The target is a PilZ domain-containing protein from Pseudomonadota.

Target sequence: MPNRALRLSTRAFVQVRAPMGAFDATLGNVSSGGARLLGVPDRMLRISDWVAIHAAGLSLSAEVRWHFDDTCGVMFEDPLTDCQITMILGGRGLY

Starting minibinder: SKYYEKYEKNPKALIKLMRKIAASPKLKAKLRKKGGEENAAVLESYLAKAKKDPNSLKELEKDPNAMDFGILVAEKVLDQ

Predicted complex (target, then binder):
């Protein structure tokens, strides 16, 4: 059985609403506690910003914990449930 | 990447690597060049938390954001 506590690779498209504005991005991985965003436009995010991530019909509140080039790590305000992770992954990461 | 495969199930080894990067002026300079002062500060902040006590170290080992950051730092600083 896959270990549900591990970060799971994905390429889910998401919309991000941040203090500076909204933009499209890709999730690079996801876990119950956080995710990596890819393709973040220049100067859209700063460390400690709070964002809303819209994925798979969910709206997930998260805090930016690090930002490196076009890649950003976020920490979810509330840990994701297995169901939410399954929805984001389209069920593939939980085989 | 090879760093993800190597460290995804070994947070203690990743933390040791993060400490080595933070202790090396050459590797810290490369981190600053690639990720700016903010990311060098993030690295130092995670490691400072881990020094407080054994529970704080265990919390860092379980922090998926810290571990993901550590892997990214290794990729950016040690990968060619």
């Amino acid at each position: 059985m896959p270990n549900r506590a591990l970060r799971l690779s994905t390429r889910a498209f998401v919309q991000v609403r941040a203090p500076m504005g909204a933009f499209d991005a890709t999730l690079g991985n996801v876990s119950s506690g956080g995710a990596r965003l890819l393709g973040v436009p220049d100067r859209m995010l700063r460390i400690s910003d709070w964002v809303a991530i819209h994925a798979a019909g969910l709206s997930l509140s998260a805090e930016v914990r690090w930002h490196f080039d076009d890649t950003c790590g976020v920490m979810f305000e509330d840990p994701l449930t297995d169901c939410q992770i399954t929805m984001i992954l389209g069920g593939r990461g939980l085989y | 990447s090879k760093y993800y495969e190597k460290y995804e199930k070994n947070p203690k080894a990743l933390i040791k690597l993060m400490r080595k990067i933070a202790a090396s002026p050459k590797l810290k300079a490369k981190l600053r060049k690639k990720g700016g002062e903010e990311n060098a500060a993030v690295l130092e902040s995670y490691l400072a938390k881990a020094k407080k006590d054994p529970n704080s170290l265990k919390e860092l080992e379980k922090d998926p954001n810290a571990m993901d950051f550590g892997i990214l730092v290794a990729e950016k600083v040690l990968d060619q």

No experiment stands behind what follows; the structures and the binding outcomes are all predictions.

Applied to the starting design, our first template, lysine in place of Asp68 is predicted to disfavor binding strongly. The aspartate, on binder helix 6, forms salt bridges with the target's Arg7 and Arg36, hydrogen-bonds to its Asn29 and lies against its Trp66. With lysine, no reliable complex emerges, presumably because a positive charge now faces two arginines.

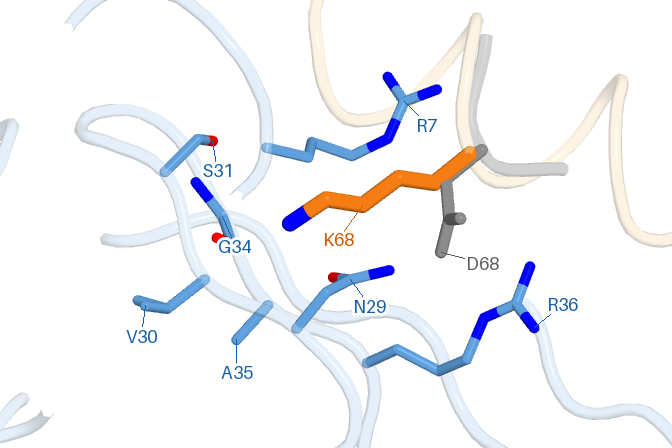
Lysine (orange) in place of Asp68 (gray), with the variant overlaid on the template's pose and target residues including Arg7, Asn29 and Arg36 in blue. Each close-up shows one of several predicted models, with close polar atoms joined by dashes; the text counts only contacts that most of the models share.

Glutamine in place of Phe69 is predicted to be highly detrimental to binding. This helix 6 phenylalanine rests on the target's Trp66, and the variant cannot be placed on the target with confidence. A flexible, polar amide is probably a poor substitute for an aromatic ring against the indole.

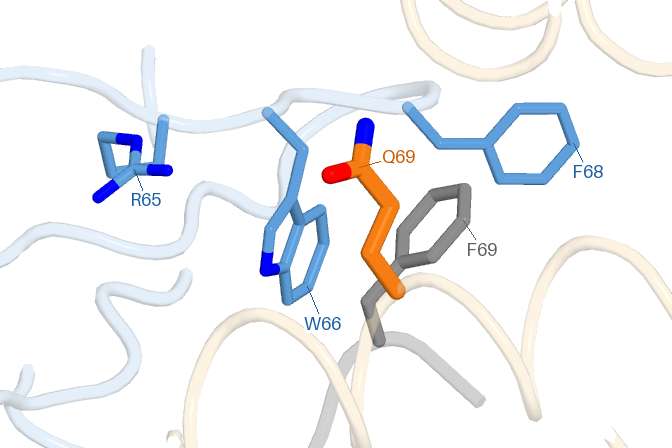
Glutamine in place of Phe69, near the target's Arg65, Trp66 and Phe68.

With threonine in place of Leu31, binding would probably be compromised. The leucine reaches from helix 3 to the target's Phe68, whereas the variant's binding mode is uncertain. Threonine is shorter and more polar, so it may cover that ring less well or weaken the helix that presents it.

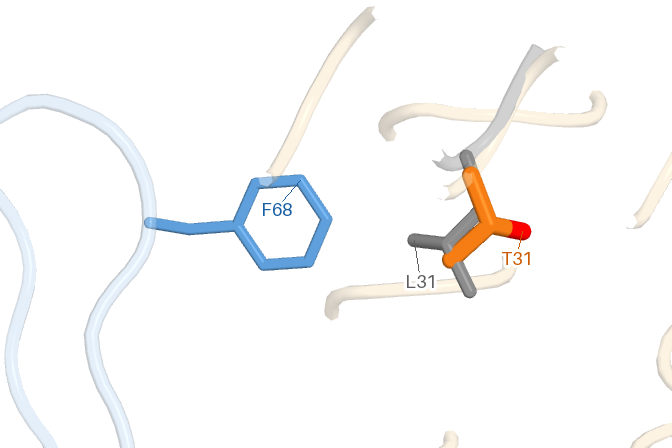
Threonine in place of Leu31, beside the target's Phe68.

Applied to the template, phenylalanine in place of Lys76 is about binding-neutral in the prediction. The helix 6 lysine lies along the target's Phe68 and forms a salt bridge with its Asp69; phenylalanine touches both but cannot pair charges. Elsewhere, binder Asn65 and Phe69 gain contacts, while binder Tyr4 loses its hydrogen bond to the backbone of target Arg7. The gains and losses may cancel, and the lysine stays.

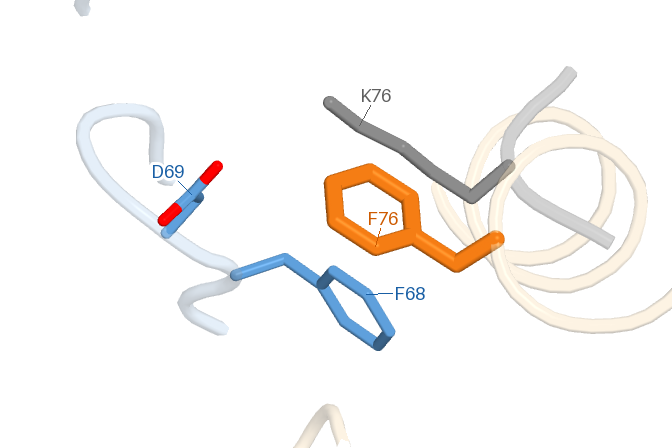
Phenylalanine in place of Lys76, with the target's Phe68 and Asp69.

Valine in place of Glu38 is predicted to be detrimental to binding. The glutamate, on helix 4, leans on the target's Ile47. Valine might seem a natural partner for isoleucine, yet the variant finds no well-defined position on the target. Glutamate's reach, its charge or its greater ease in a helix could each matter.

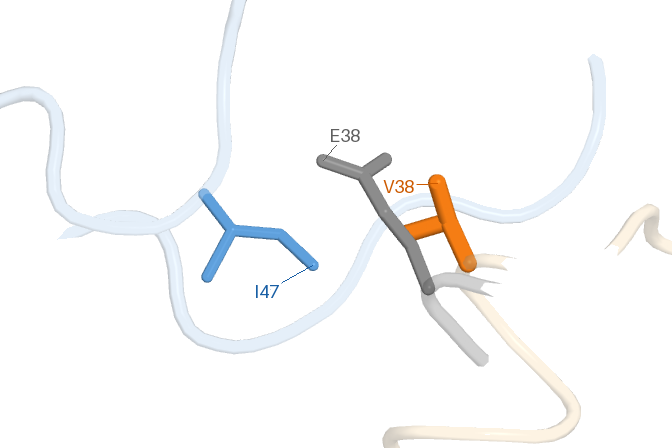
Valine in place of Glu38, next to the target's Ile47.

If phenylalanine were put in place of Asn39, binding would probably suffer. From helix 4, the asparagine hydrogen-bonds to the backbone of target His67 and sits against target Phe68. The variant gives no trustworthy complex to inspect, but a phenyl ring cannot make that hydrogen bond, which is the likely cost.

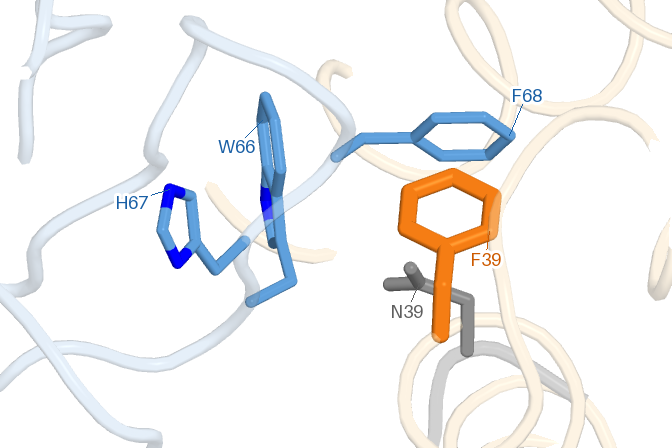
Phenylalanine in place of Asn39, overlaid on the template's pose, with the target's Trp66, His67 and Phe68.

Applied to the template, tyrosine in place of Phe69 is computed to be roughly binding-neutral. Tyrosine keeps the contact with target Trp66 and also reaches target Phe68. Binder Val73 and Asn65 add contacts, while binder Tyr4 again loses its hydrogen bond. Set beside the glutamine result, this suggests that the ring is what counts and the hydroxyl is merely tolerated. The template keeps phenylalanine.

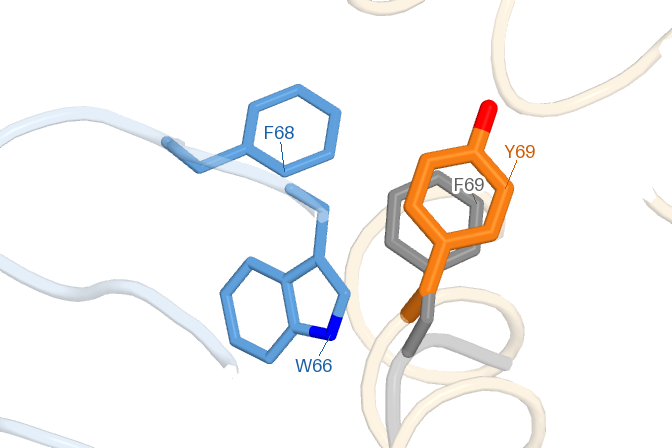
Tyrosine in place of Phe69, with the target's Trp66 and Phe68.

Glycine in place of Asn65 is predicted to be detrimental to binding. This helix 6 asparagine contacts target Met75 and hydrogen-bonds to the backbone of target Gly33, while its own backbone bonds to target Trp66. Glycine leaves the docking unresolved. Removing the side chain plausibly costs the packing against Met75, and may also loosen the helix.

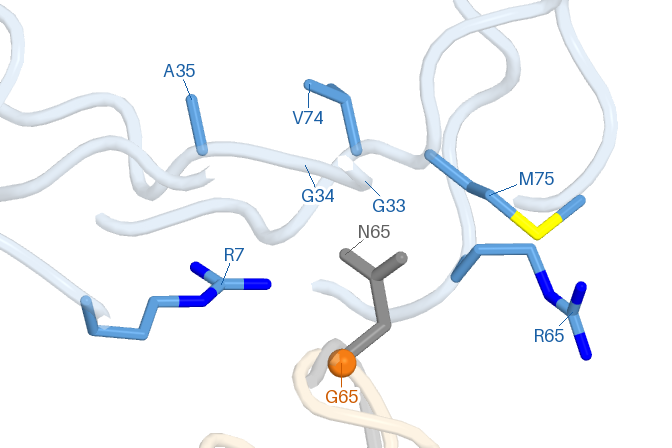
Glycine in place of Asn65, among target residues including Gly33, Arg65 and Met75.

With arginine in place of Asn65, binding would probably be severely compromised. The asparagine's fit among target Gly33, Trp66 and Met75 gives way to a complex too uncertain to interpret. Arginine may be too long for the site, and it would bring positive charge close to the target's own Arg65.

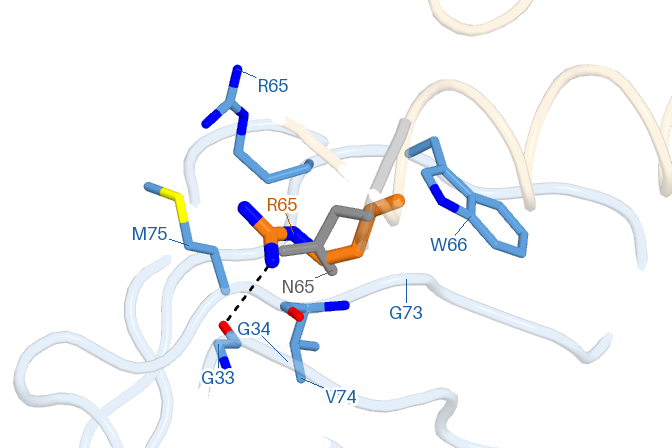
Arginine in place of Asn65, with target residues including Gly33, Arg65, Trp66 and Met75.

Applied to the template, histidine in place of Lys9 leaves predicted binding about the same. The lysine sits in a binder loop and has no persistent contact with the target. Histidine meets target Leu6, and binder Pro64 picks up target Ser31, but these additions seem too peripheral to matter. The edit is not kept.

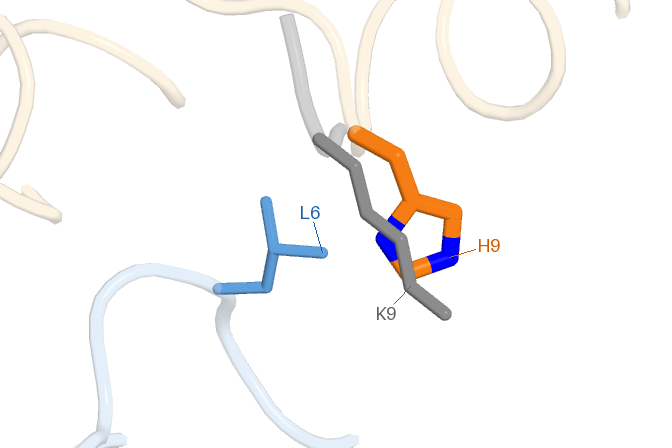
Histidine in place of Lys9, beside the target's Leu6.

Glutamate in place of Val42 is predicted to be very detrimental to binding. The valine, on helix 4, only grazes the target's Ile47, Arg65 and Trp66, yet the variant has no dependable binding mode. A carboxylate might have paired with that arginine; more likely it is forced into a snug, largely nonpolar space where shedding water is costly.

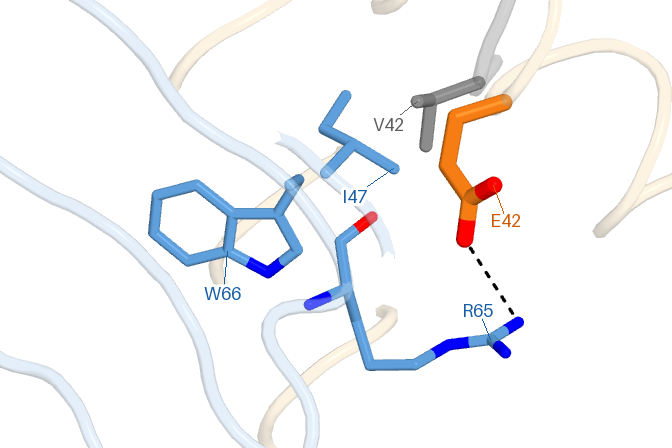
Glutamate in place of Val42, near the target's Ile47, Arg65 and Trp66.

If tryptophan were put in place of Val42, binding would probably be much weaker. A large ring could in principle build on valine's glancing contacts, but no convincing complex forms. Together with the glutamate result, this suggests there is room only for a compact side chain. Light contact need not mean free space.

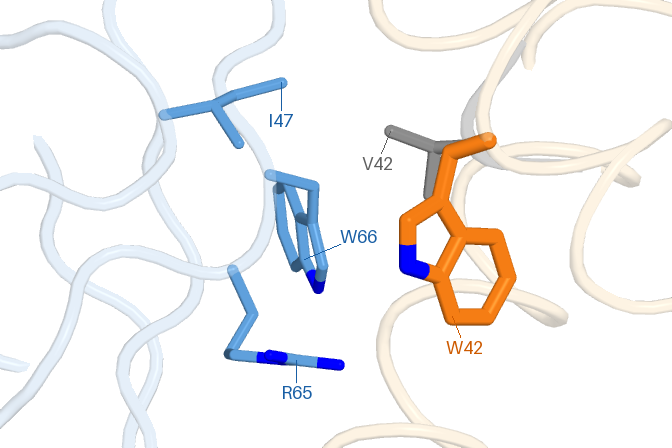
Tryptophan in place of Val42, overlaid on the template's pose, with the target's Ile47, Arg65 and Trp66.

Applied to the template, histidine in place of Asp68 disfavors binding in the model. Mostly uncharged, histidine cannot reproduce the salt bridges to target Arg7 and Arg36, and the variant's placement is doubtful. The penalty is smaller than with lysine, as one would expect if removing the negative charge costs less than reversing it.

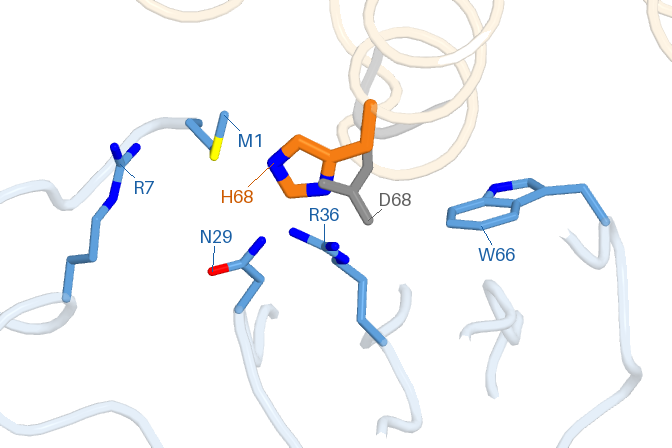
Histidine in place of Asp68, with target residues including Arg7, Asn29, Arg36 and Trp66.

Aspartate in place of Pro64 is predicted to be highly beneficial for binding. At the start of helix 6, the proline offers only a backbone hydrogen bond to target Arg7. Aspartate trades this for a salt bridge with that arginine, a hydrogen bond to target Ser31 and packing against target Arg4. Binder Glu8, through its backbone, and binder Met67 now engage Arg4 too. The carboxylate appears to suit the target's arginine-rich N-terminal stretch, and aspartate is generally comfortable in a helix's first turn. This variant becomes the template.

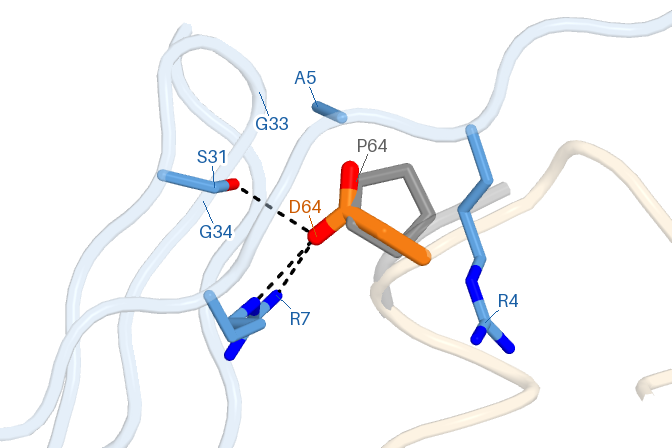
Aspartate in place of Pro64, with target residues including Arg4, Arg7 and Ser31.

With isoleucine in place of Asn65, binding would probably be improved. In the new template, the asparagine hydrogen-bonds to target Arg7. Isoleucine gives that up but keeps the backbone bond to target Trp66 and the contact with target Met75, and it adds packing against target Arg65. Binder Leu72 also reaches target Thr71. Although glycine and arginine were tried on the earlier template, the three results suggest that moderate nonpolar bulk serves this site better than side-chain hydrogen bonding. The template now carries both Asp64 and Ile65.

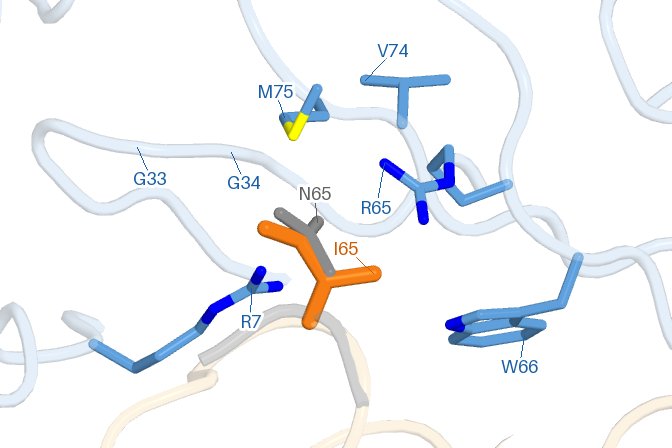
Isoleucine in place of Asn65, with target residues including Arg7, Arg65, Trp66 and Met75.

Applied to this template, leucine in place of Asn39 is expected to disfavor binding strongly. Leucine still touches target Phe68, but the hydrogen bond to the backbone of target His67 is gone. Binder Leu31, Leu72 and Lys76 each lose an interaction, and new ones, including a salt bridge from binder Glu75 to target Arg36, evidently do not compensate. Since leucine resembles asparagine in shape, and phenylalanine also fares poorly, the polar amide looks like the important feature.

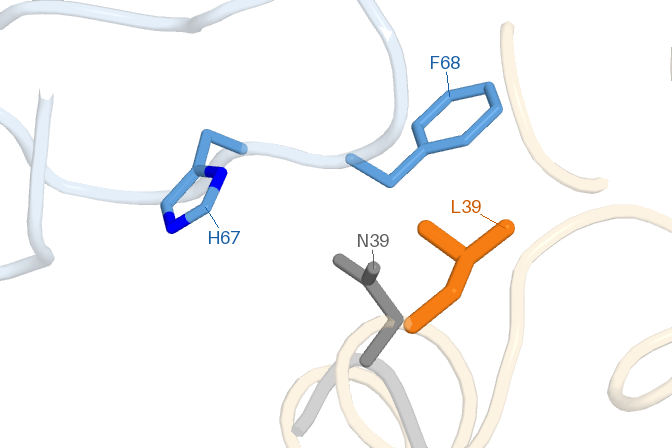
Leucine in place of Asn39, beside the target's His67 and Phe68.

Phenylalanine in place of Glu38 is predicted to be detrimental to binding. Both side chains lie against target Ile47 and nothing else changes, so the contacts do not explain the result. As with valine, a more hydrophobic residue does worse here, and the glutamate stays.

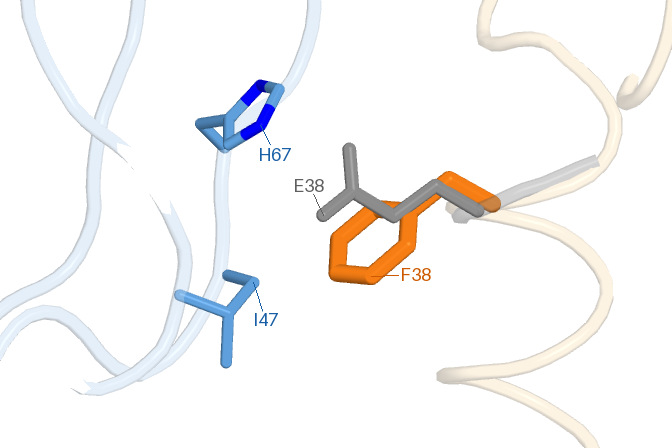
Phenylalanine in place of Glu38, with the target's Ile47 and His67.

If leucine were put in place of Asp63, binding would probably be compromised. In the loop before helix 6, either residue only brushes target Arg4, but with leucine, binder Lys62 loses its contact with target Asn3. The aspartate may cap the helix or add useful negative charge near the target's arginines, though the contacts establish neither.

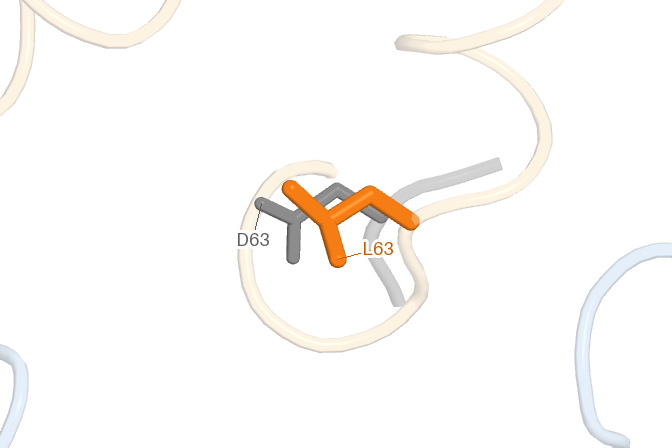
Leucine in place of Asp63, with no target residue close enough to be drawn.

The best design is the starting sequence with aspartate in place of Pro64 and isoleucine in place of Asn65. It is predicted to bind far better than the start, and its interface is modelled with confidence.

Final minibinder: SKYYEKYEKNPKALIKLMRKIAASPKLKAKLRKKGGEENAAVLESYLAKAKKDPNSLKELEKDDIAMDFGILVAEKVLDQ

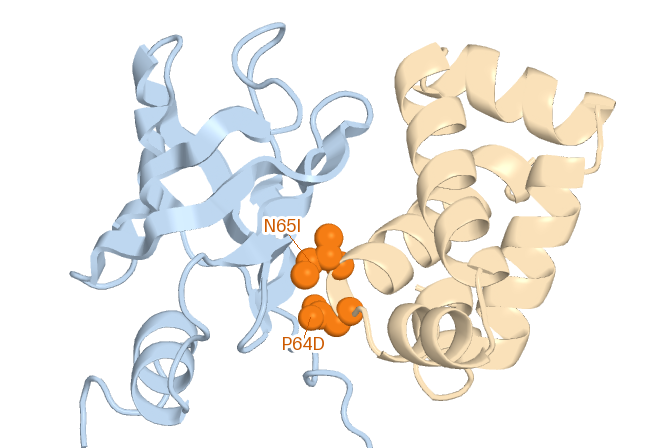
The whole final complex, with the target pale blue, the binder pale orange and the edited side chains, Asp64 and Ile65, as orange spheres.

The predictions favor a binder whose helix 6 meets the target's arginines with carboxylates: Asp64 for target Arg7 and Ser31, and Asp68 for target Arg7, Arg36 and Asn29. On the same helix they favor a medium-sized hydrophobic residue at 65 against target Met75 and Arg65, and an aromatic ring at 69, phenylalanine or tyrosine, against target Trp66. Binder Leu72 adds packing nearby, though it was never varied. From the neighboring helices, they favor leucine at 31 on target Phe68, asparagine at 39 for the backbone of target His67, and a compact valine at 42.

On the binder, the predictions argue against lysine or histidine at 68, glycine or arginine at 65, losing the ring at 69, and charge or bulk at 42. They also disfavor hydrophobic replacements for Glu38, Asn39 and Asp63, even where a nonpolar target residue lies close by. Binder positions 9 and 76 each tolerate the one alternative tried, with no predicted gain.